# Fitting a nanobody to a charged carrier domain

How can a binder satisfy acidic, basic and nonpolar side chains crowded onto one small surface? That is the problem posed by this site on a carrier domain-containing protein from Actinomycetes. All structures and changes in binding described here are computed, not measured.

Target sequence: MSDDVISTVTGIVAGEFGLPAADIGPDVDLGSLEGADSVKVLRAVAKIERTYDIELEDDQVFGLKTVRDAATLVVATLAEKEPSGGGR

Starting nanobody: QVQLVESGGGLVQPGGSLRLSCAASGFFFMIRTMTWVRQAPGKGPEWIATIDFEGDIAYDDSTKGRFTISRDNAKNTLYLQMTSLKPEDTALYYCAKPVRNGGDLRSLDFSYRGPGTQVTVSS

Numbering is sequential along each chain, not by an antibody scheme. Residues belong to the nanobody, whose binding loops are CDR1, CDR2 and CDR3, unless marked as the target's. Each variant is made from, and compared with, the best design so far.

## 1. R32W, P98R

Q: What happens with tryptophan in CDR1 and a new arginine in CDR3?

A: The variant ranks lower. Arg32 forms salt bridges with target Glu49, Glu55 and Asp58 and hydrogen-bonds to the backbone of target Leu56, while Pro98 only grazes target Glu55. The variant cannot be placed reliably, but losing charge pairing is a plausible cause.

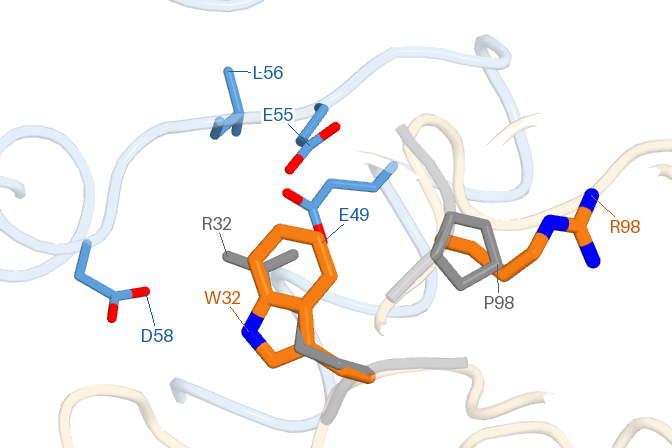
R32W and P98R, with old side chains gray, new ones orange, and target Glu49, Glu55, Leu56 and Asp58 blue. These views use one predicted model apiece and draw its polar contacts as dashes; the description keeps to bonds found in a majority of the models.

## 2. F53I, V99R

Q: How do isoleucine in CDR2 and arginine in CDR3 fare?

A: Predicted binding weakens. Phe53 lies against target Ala46, Lys47 and Arg50, and Val99 brushes target Glu55. Isoleucine may cover less surface than the ring, though no dependable structure confirms this.

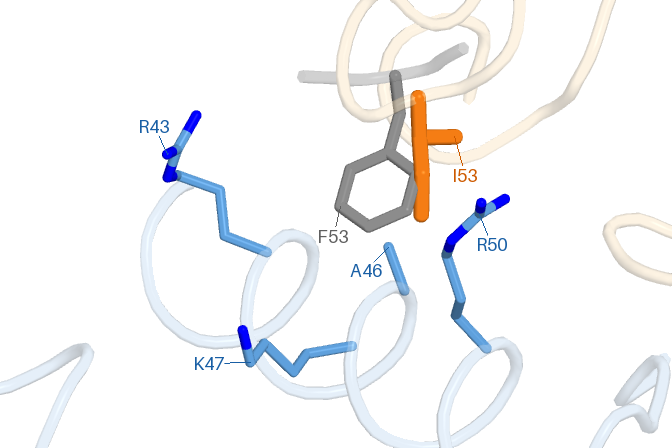
F53I beside target Arg43, Ala46, Lys47 and Arg50.

## 3. F28Y, I31W, R32Y, G102E

Q: What about new aromatic residues in CDR1 and an acid in CDR3?

A: This combination ranks lower, with no clear binding geometry. Originally, Phe28 contacts target Leu42 and Asp58, Ile31 contacts target Leu42 and Ala46, and Gly102 skims target Arg50 and Asp53. Crowding or the loss of Arg32's charge could be responsible.

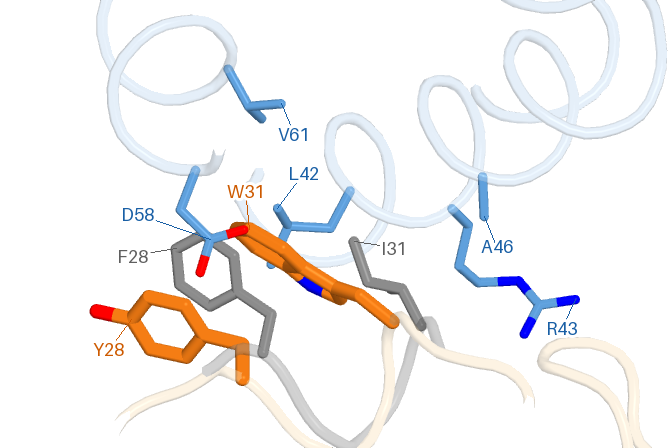
I31W and F28Y laid onto the earlier pose, near target Leu42, Ala46 and Asp58.

## 4. I31M, E54W

Q: What follows from methionine in CDR1 and tryptophan in CDR2?

A: The variant is predicted to bind more weakly. Glu54 pairs with target Arg43, Lys47 and Arg50, whose charge tryptophan cannot balance. The new contacts are uncertain, as is methionine's share of the loss.

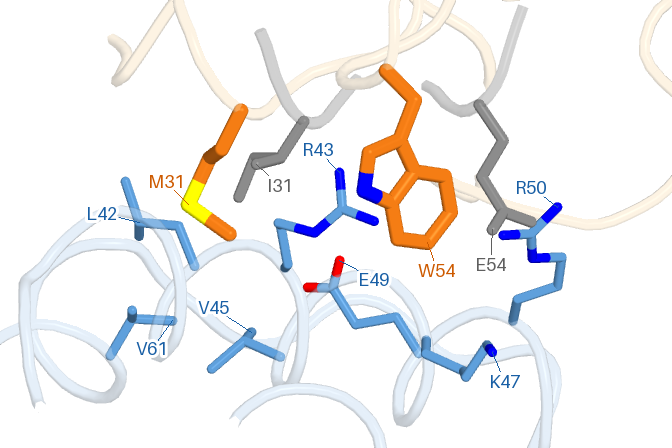
E54W and I31M with target Leu42, Arg43, Lys47 and Arg50.

## 5. I31W, E54Q, V99F, S111N

Q: How does a mix of aromatics and amides across the loops compare?

A: It ranks lower, so the starting design stays. Glutamine removes Glu54's charge and tryptophan enlarges Ile31, while Val99 and Ser111 had only marginal contact with target Glu55. Without a trustworthy pose, the cause remains open.

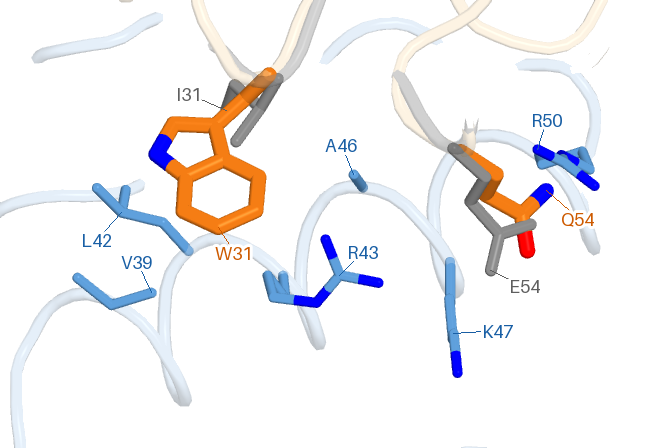
I31W and E54Q laid onto the earlier pose, near target Leu42, Arg43, Lys47 and Arg50.

## 6. F28I, G102A

Q: What do isoleucine in CDR1 and alanine in CDR3 do?

A: The variant is predicted to bind far more tightly and becomes the best design so far. Ile28 keeps the contacts with target Leu42 and Asp58, reaches target Val61 and Phe62, and adds a backbone hydrogen bond to target Asp58. Met30 now meets target Leu42, although Glu54 loses its bridge to target Lys47.

Ala102 makes no lasting contact. A better fit of branched isoleucine in this nonpolar patch is therefore the likelier explanation, but neither mutation is tested alone.

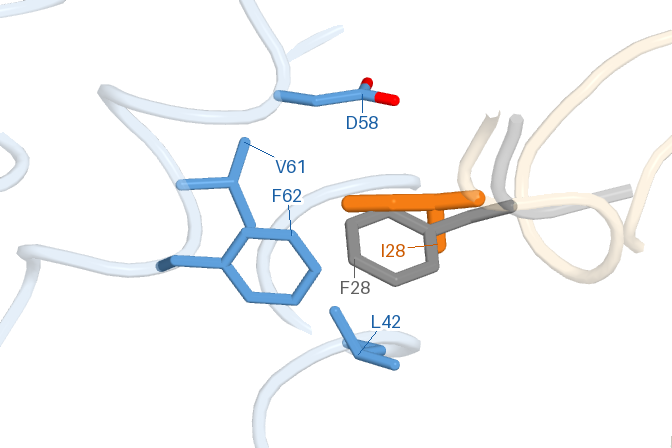
F28I among target Leu42, Asp58, Val61 and Phe62.

## 7. E54D, G55D, A102S, S111D

Q: How do aspartates in CDR2 and CDR3, plus a CDR3 serine, affect the design?

A: It ranks higher, and all these mutations carry forward. Glu54 had by now paired only with target Arg50, whereas the shorter Asp54 bridges target Arg43 too. Position 55 stays out of contact, Ser102 grazes target Asp53, and Asp111 brings a like charge near target Glu55. The added salt bridge may outweigh that repulsion.

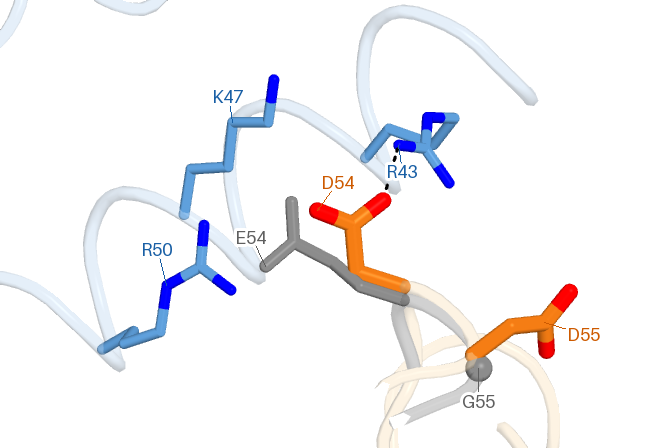
E54D and G55D with target Arg43, Lys47 and Arg50.

## 8. R32K, K97H

Q: What comes of lysine in CDR1 and histidine in CDR3?

A: Predicted binding is much weaker. Of arginine's contacts, Lys32 retains only the bridge to target Glu55, and His97 loses Lys97's bridge to that same acid. Ile28's contacts also erode, despite gains for Met30 at target Val39 and Phe53 at target Arg43. Lysine probably cannot span the acids as arginine's broad guanidinium group does.

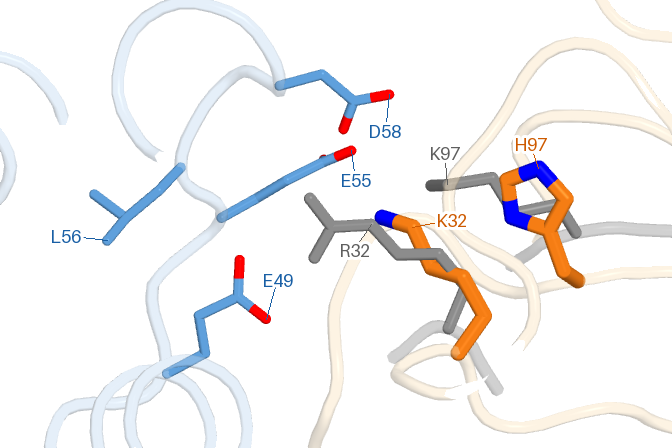
R32K and K97H facing target Glu49, Glu55, Leu56 and Asp58.

## 9. D109N

Q: Does turning a CDR3 acid into an amide matter?

A: The variant ranks higher and becomes the best design so far. Neither residue steadily touches the target, so contacts do not explain the gain. Less negative charge may suit the site's acidic side.

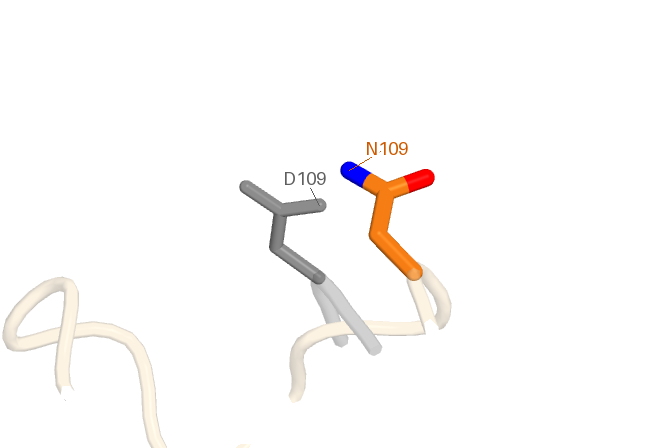
D109N, with no target residue close enough to draw.

## 10. R32G

Q: What if this CDR1 side chain is removed?

A: The variant ranks far lower and has no reliable pose. Glycine offers nothing to replace the salt bridges or the hydrogen bond to target Leu56. This lone mutation isolates Arg32's importance.

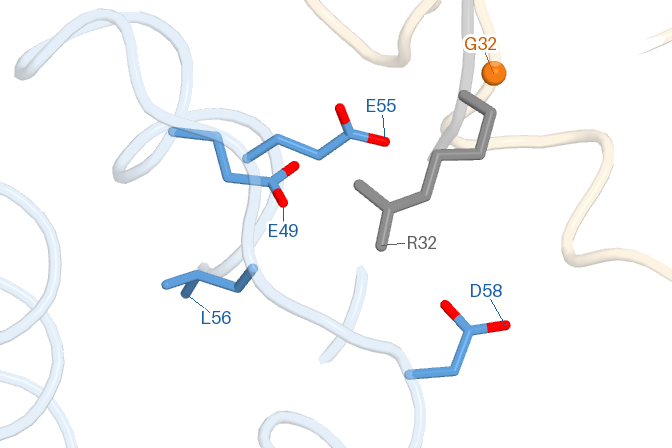
R32G near target Glu49, Glu55, Leu56 and Asp58.

## 11. K97R

Q: How does arginine compare with lysine here in CDR3?

A: It is predicted to bind far more weakly. The bridge from position 97 to target Glu55 disappears, and Arg32 loses its bridge to target Glu49, its packing against target Glu55 and its bond to target Leu56. The larger group seems to disturb Arg32 despite keeping the charge.

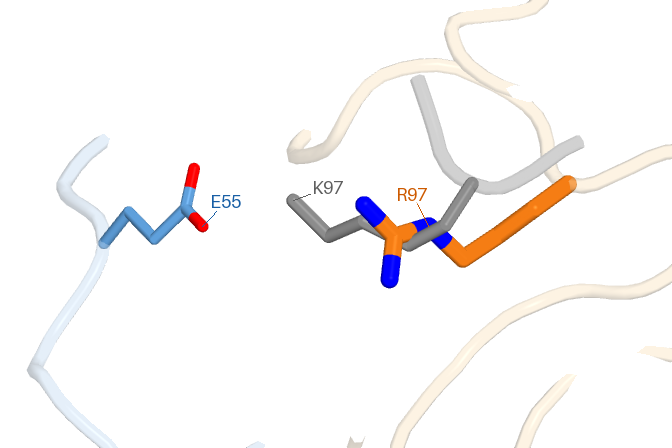
K97R with target Glu55.

## 12. I28N, R32Y, R100T, S102A

Q: What results from changing CDR1 and CDR3 together this way?

A: The ranking falls sharply, and the new geometry is unresolved. Polar asparagine replaces Ile28 at the nonpolar patch, and tyrosine removes Arg32's charge; either could be costly. Also replaced are Arg100, now resting against target Glu55, and the peripheral Ser102.

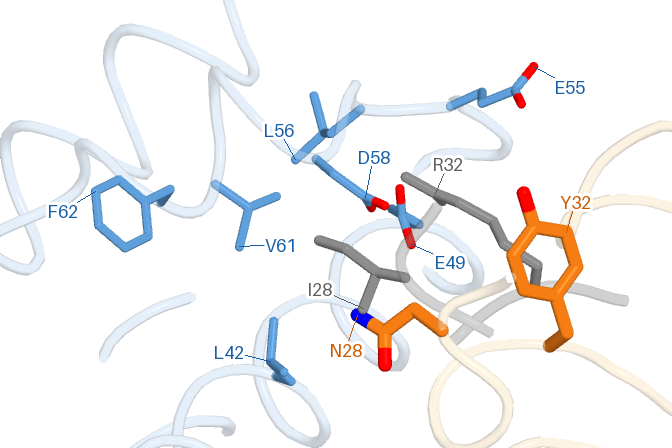
I28N and R32Y with target Leu42, Glu49, Glu55, Asp58 and Phe62.

## 13. R32K, D52Y, K97A, R100Y

Q: What happens when charged residues change in every loop?

A: Much weaker binding is predicted, with no settled pose. Arg32, Lys97 and Arg100 all engage target Glu55, so replacing them together plausibly dismantles that network. Asp52, initially bridged to target Arg50, only brushes it by this stage.

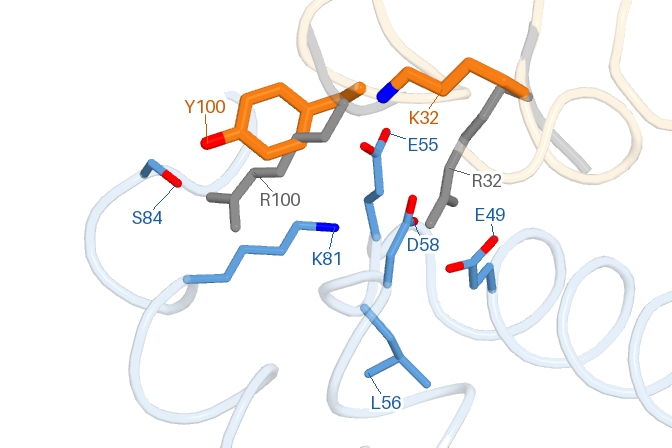
R100Y and R32K laid onto the earlier pose, near target Glu49, Glu55, Asp58 and Lys81.

## 14. P98S

Q: How does serine fare in place of this CDR3 proline?

A: The variant ranks far lower. Pro98 has no steady contact and Ser98 merely grazes target Glu55, but Arg100 stops packing against that acid. Proline's rigid ring may hold the loop in shape.

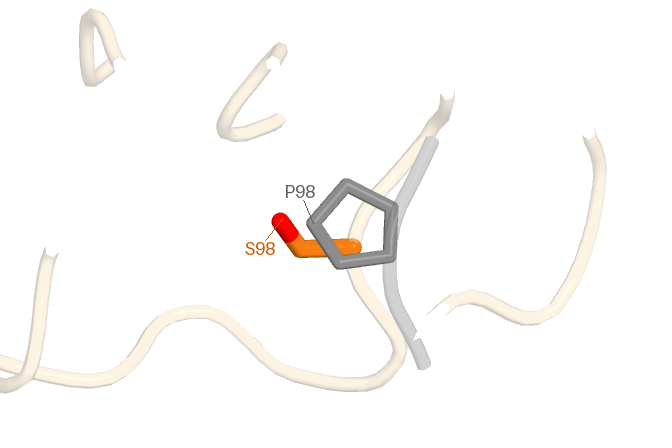
P98S, with no target residue within drawing range.

## 15. F53M, R100K

Q: What about methionine in CDR2 and lysine in CDR3?

A: The variant is predicted to bind much more weakly. Met53 keeps target Ala46 but trades target Lys47 and Arg50 for target Arg43. Lys100 still lies against target Glu55, with its charge near target Lys81. Lost ring packing and repulsion may both contribute.

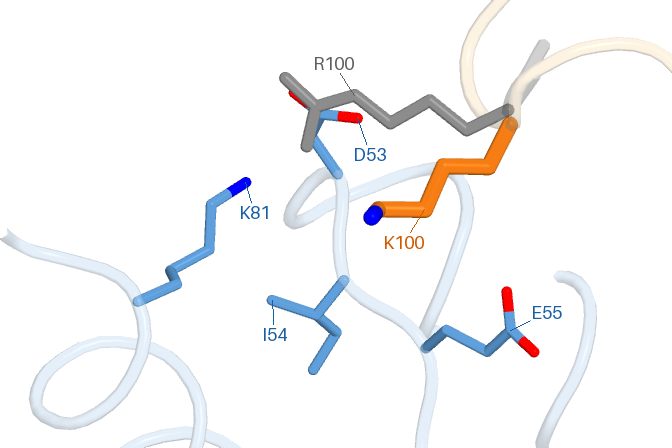
R100K near target Asp53, Glu55 and Lys81, with the old binder laid onto the new pose.

## 16. S102G

Q: What does restoring this CDR3 glycine do?

A: The ranking is essentially unchanged, so Ser102 stays. Gly102 turns a glancing contact with target Asp53 into a backbone hydrogen bond, while Arg100 loses its packing against target Glu55. These effects may cancel.

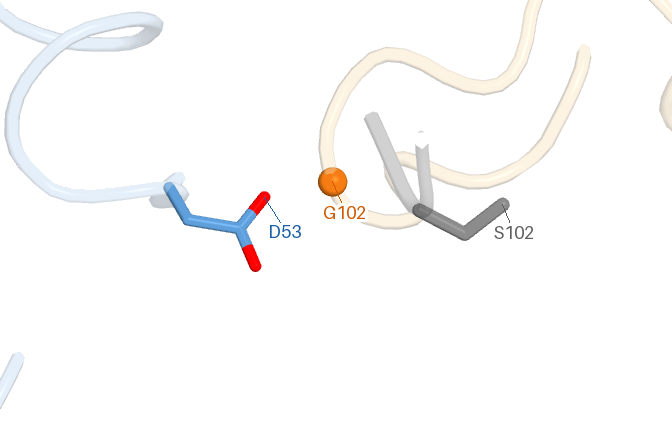
S102G beside target Asp53, with the old binder laid onto the new pose.

## 17. I28F, M30L, I57L, V99P

Q: How do nonpolar swaps across the loops compare?

A: They rank far lower, and the variant cannot be placed with confidence. Phenylalanine and leucine may disrupt the fit of Ile28 and Met30 around target Leu42. Ile57 has no steady contact and Val99 hardly any, though proline could reshape CDR3.

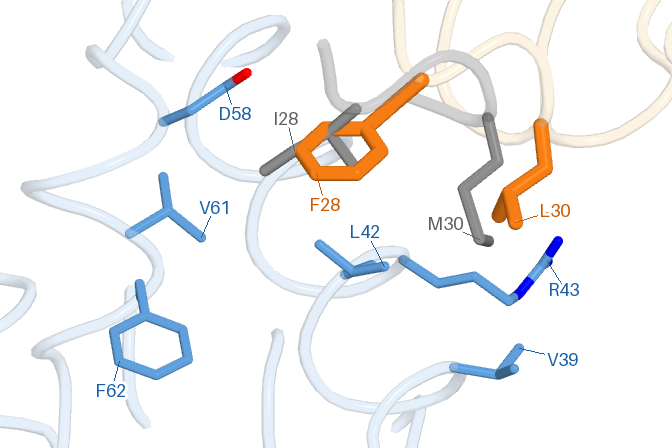
I28F and M30L with target Val39, Leu42, Val61 and Phe62.

## What this target wants

Variant 9 is the overall best and ranks far above the start. It carries F28I, E54D, G55D, G102S, D109N and S111D, and its interface is confidently predicted.

Final sequence: QVQLVESGGGLVQPGGSLRLSCAASGFIFMIRTMTWVRQAPGKGPEWIATIDFDDDIAYDDSTKGRFTISRDNAKNTLYLQMTSLKPEDTALYYCAKPVRNSGDLRSLNFDYRGPGTQVTVSS

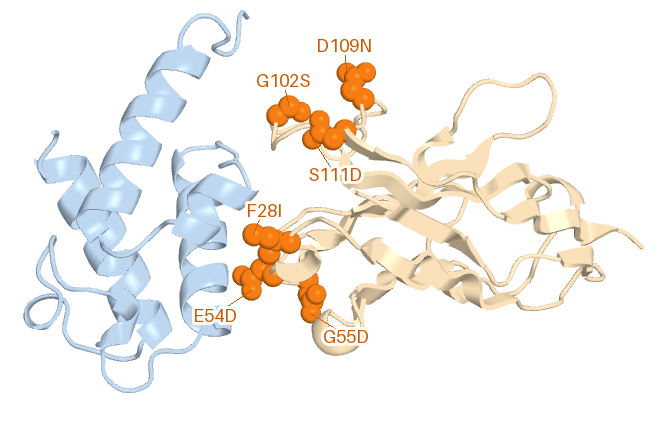
The final complex, with the target pale blue, the binder pale orange, and side chains that differ from the start as orange spheres.

The predictions favor matching each patch's chemistry and shape. Against target Glu49, Glu55 and Asp58, they favor arginine at 32, supported by lysine at 97, with Pro98 perhaps positioning Arg100. Around target Leu42, they favor nonpolar, nonaromatic Ile28, Met30 and Ile31. Along the target's basic helix, they favor aromatic Phe53 and an acid at 54. These last two patches are judged only from combined mutations.

The predictions argue against removing Arg32, replacing Pro98, or treating lysine and arginine as interchangeable. Position 102 accepts serine or glycine, and neutral asparagine is favored over aspartate at 109 even without a steady target contact.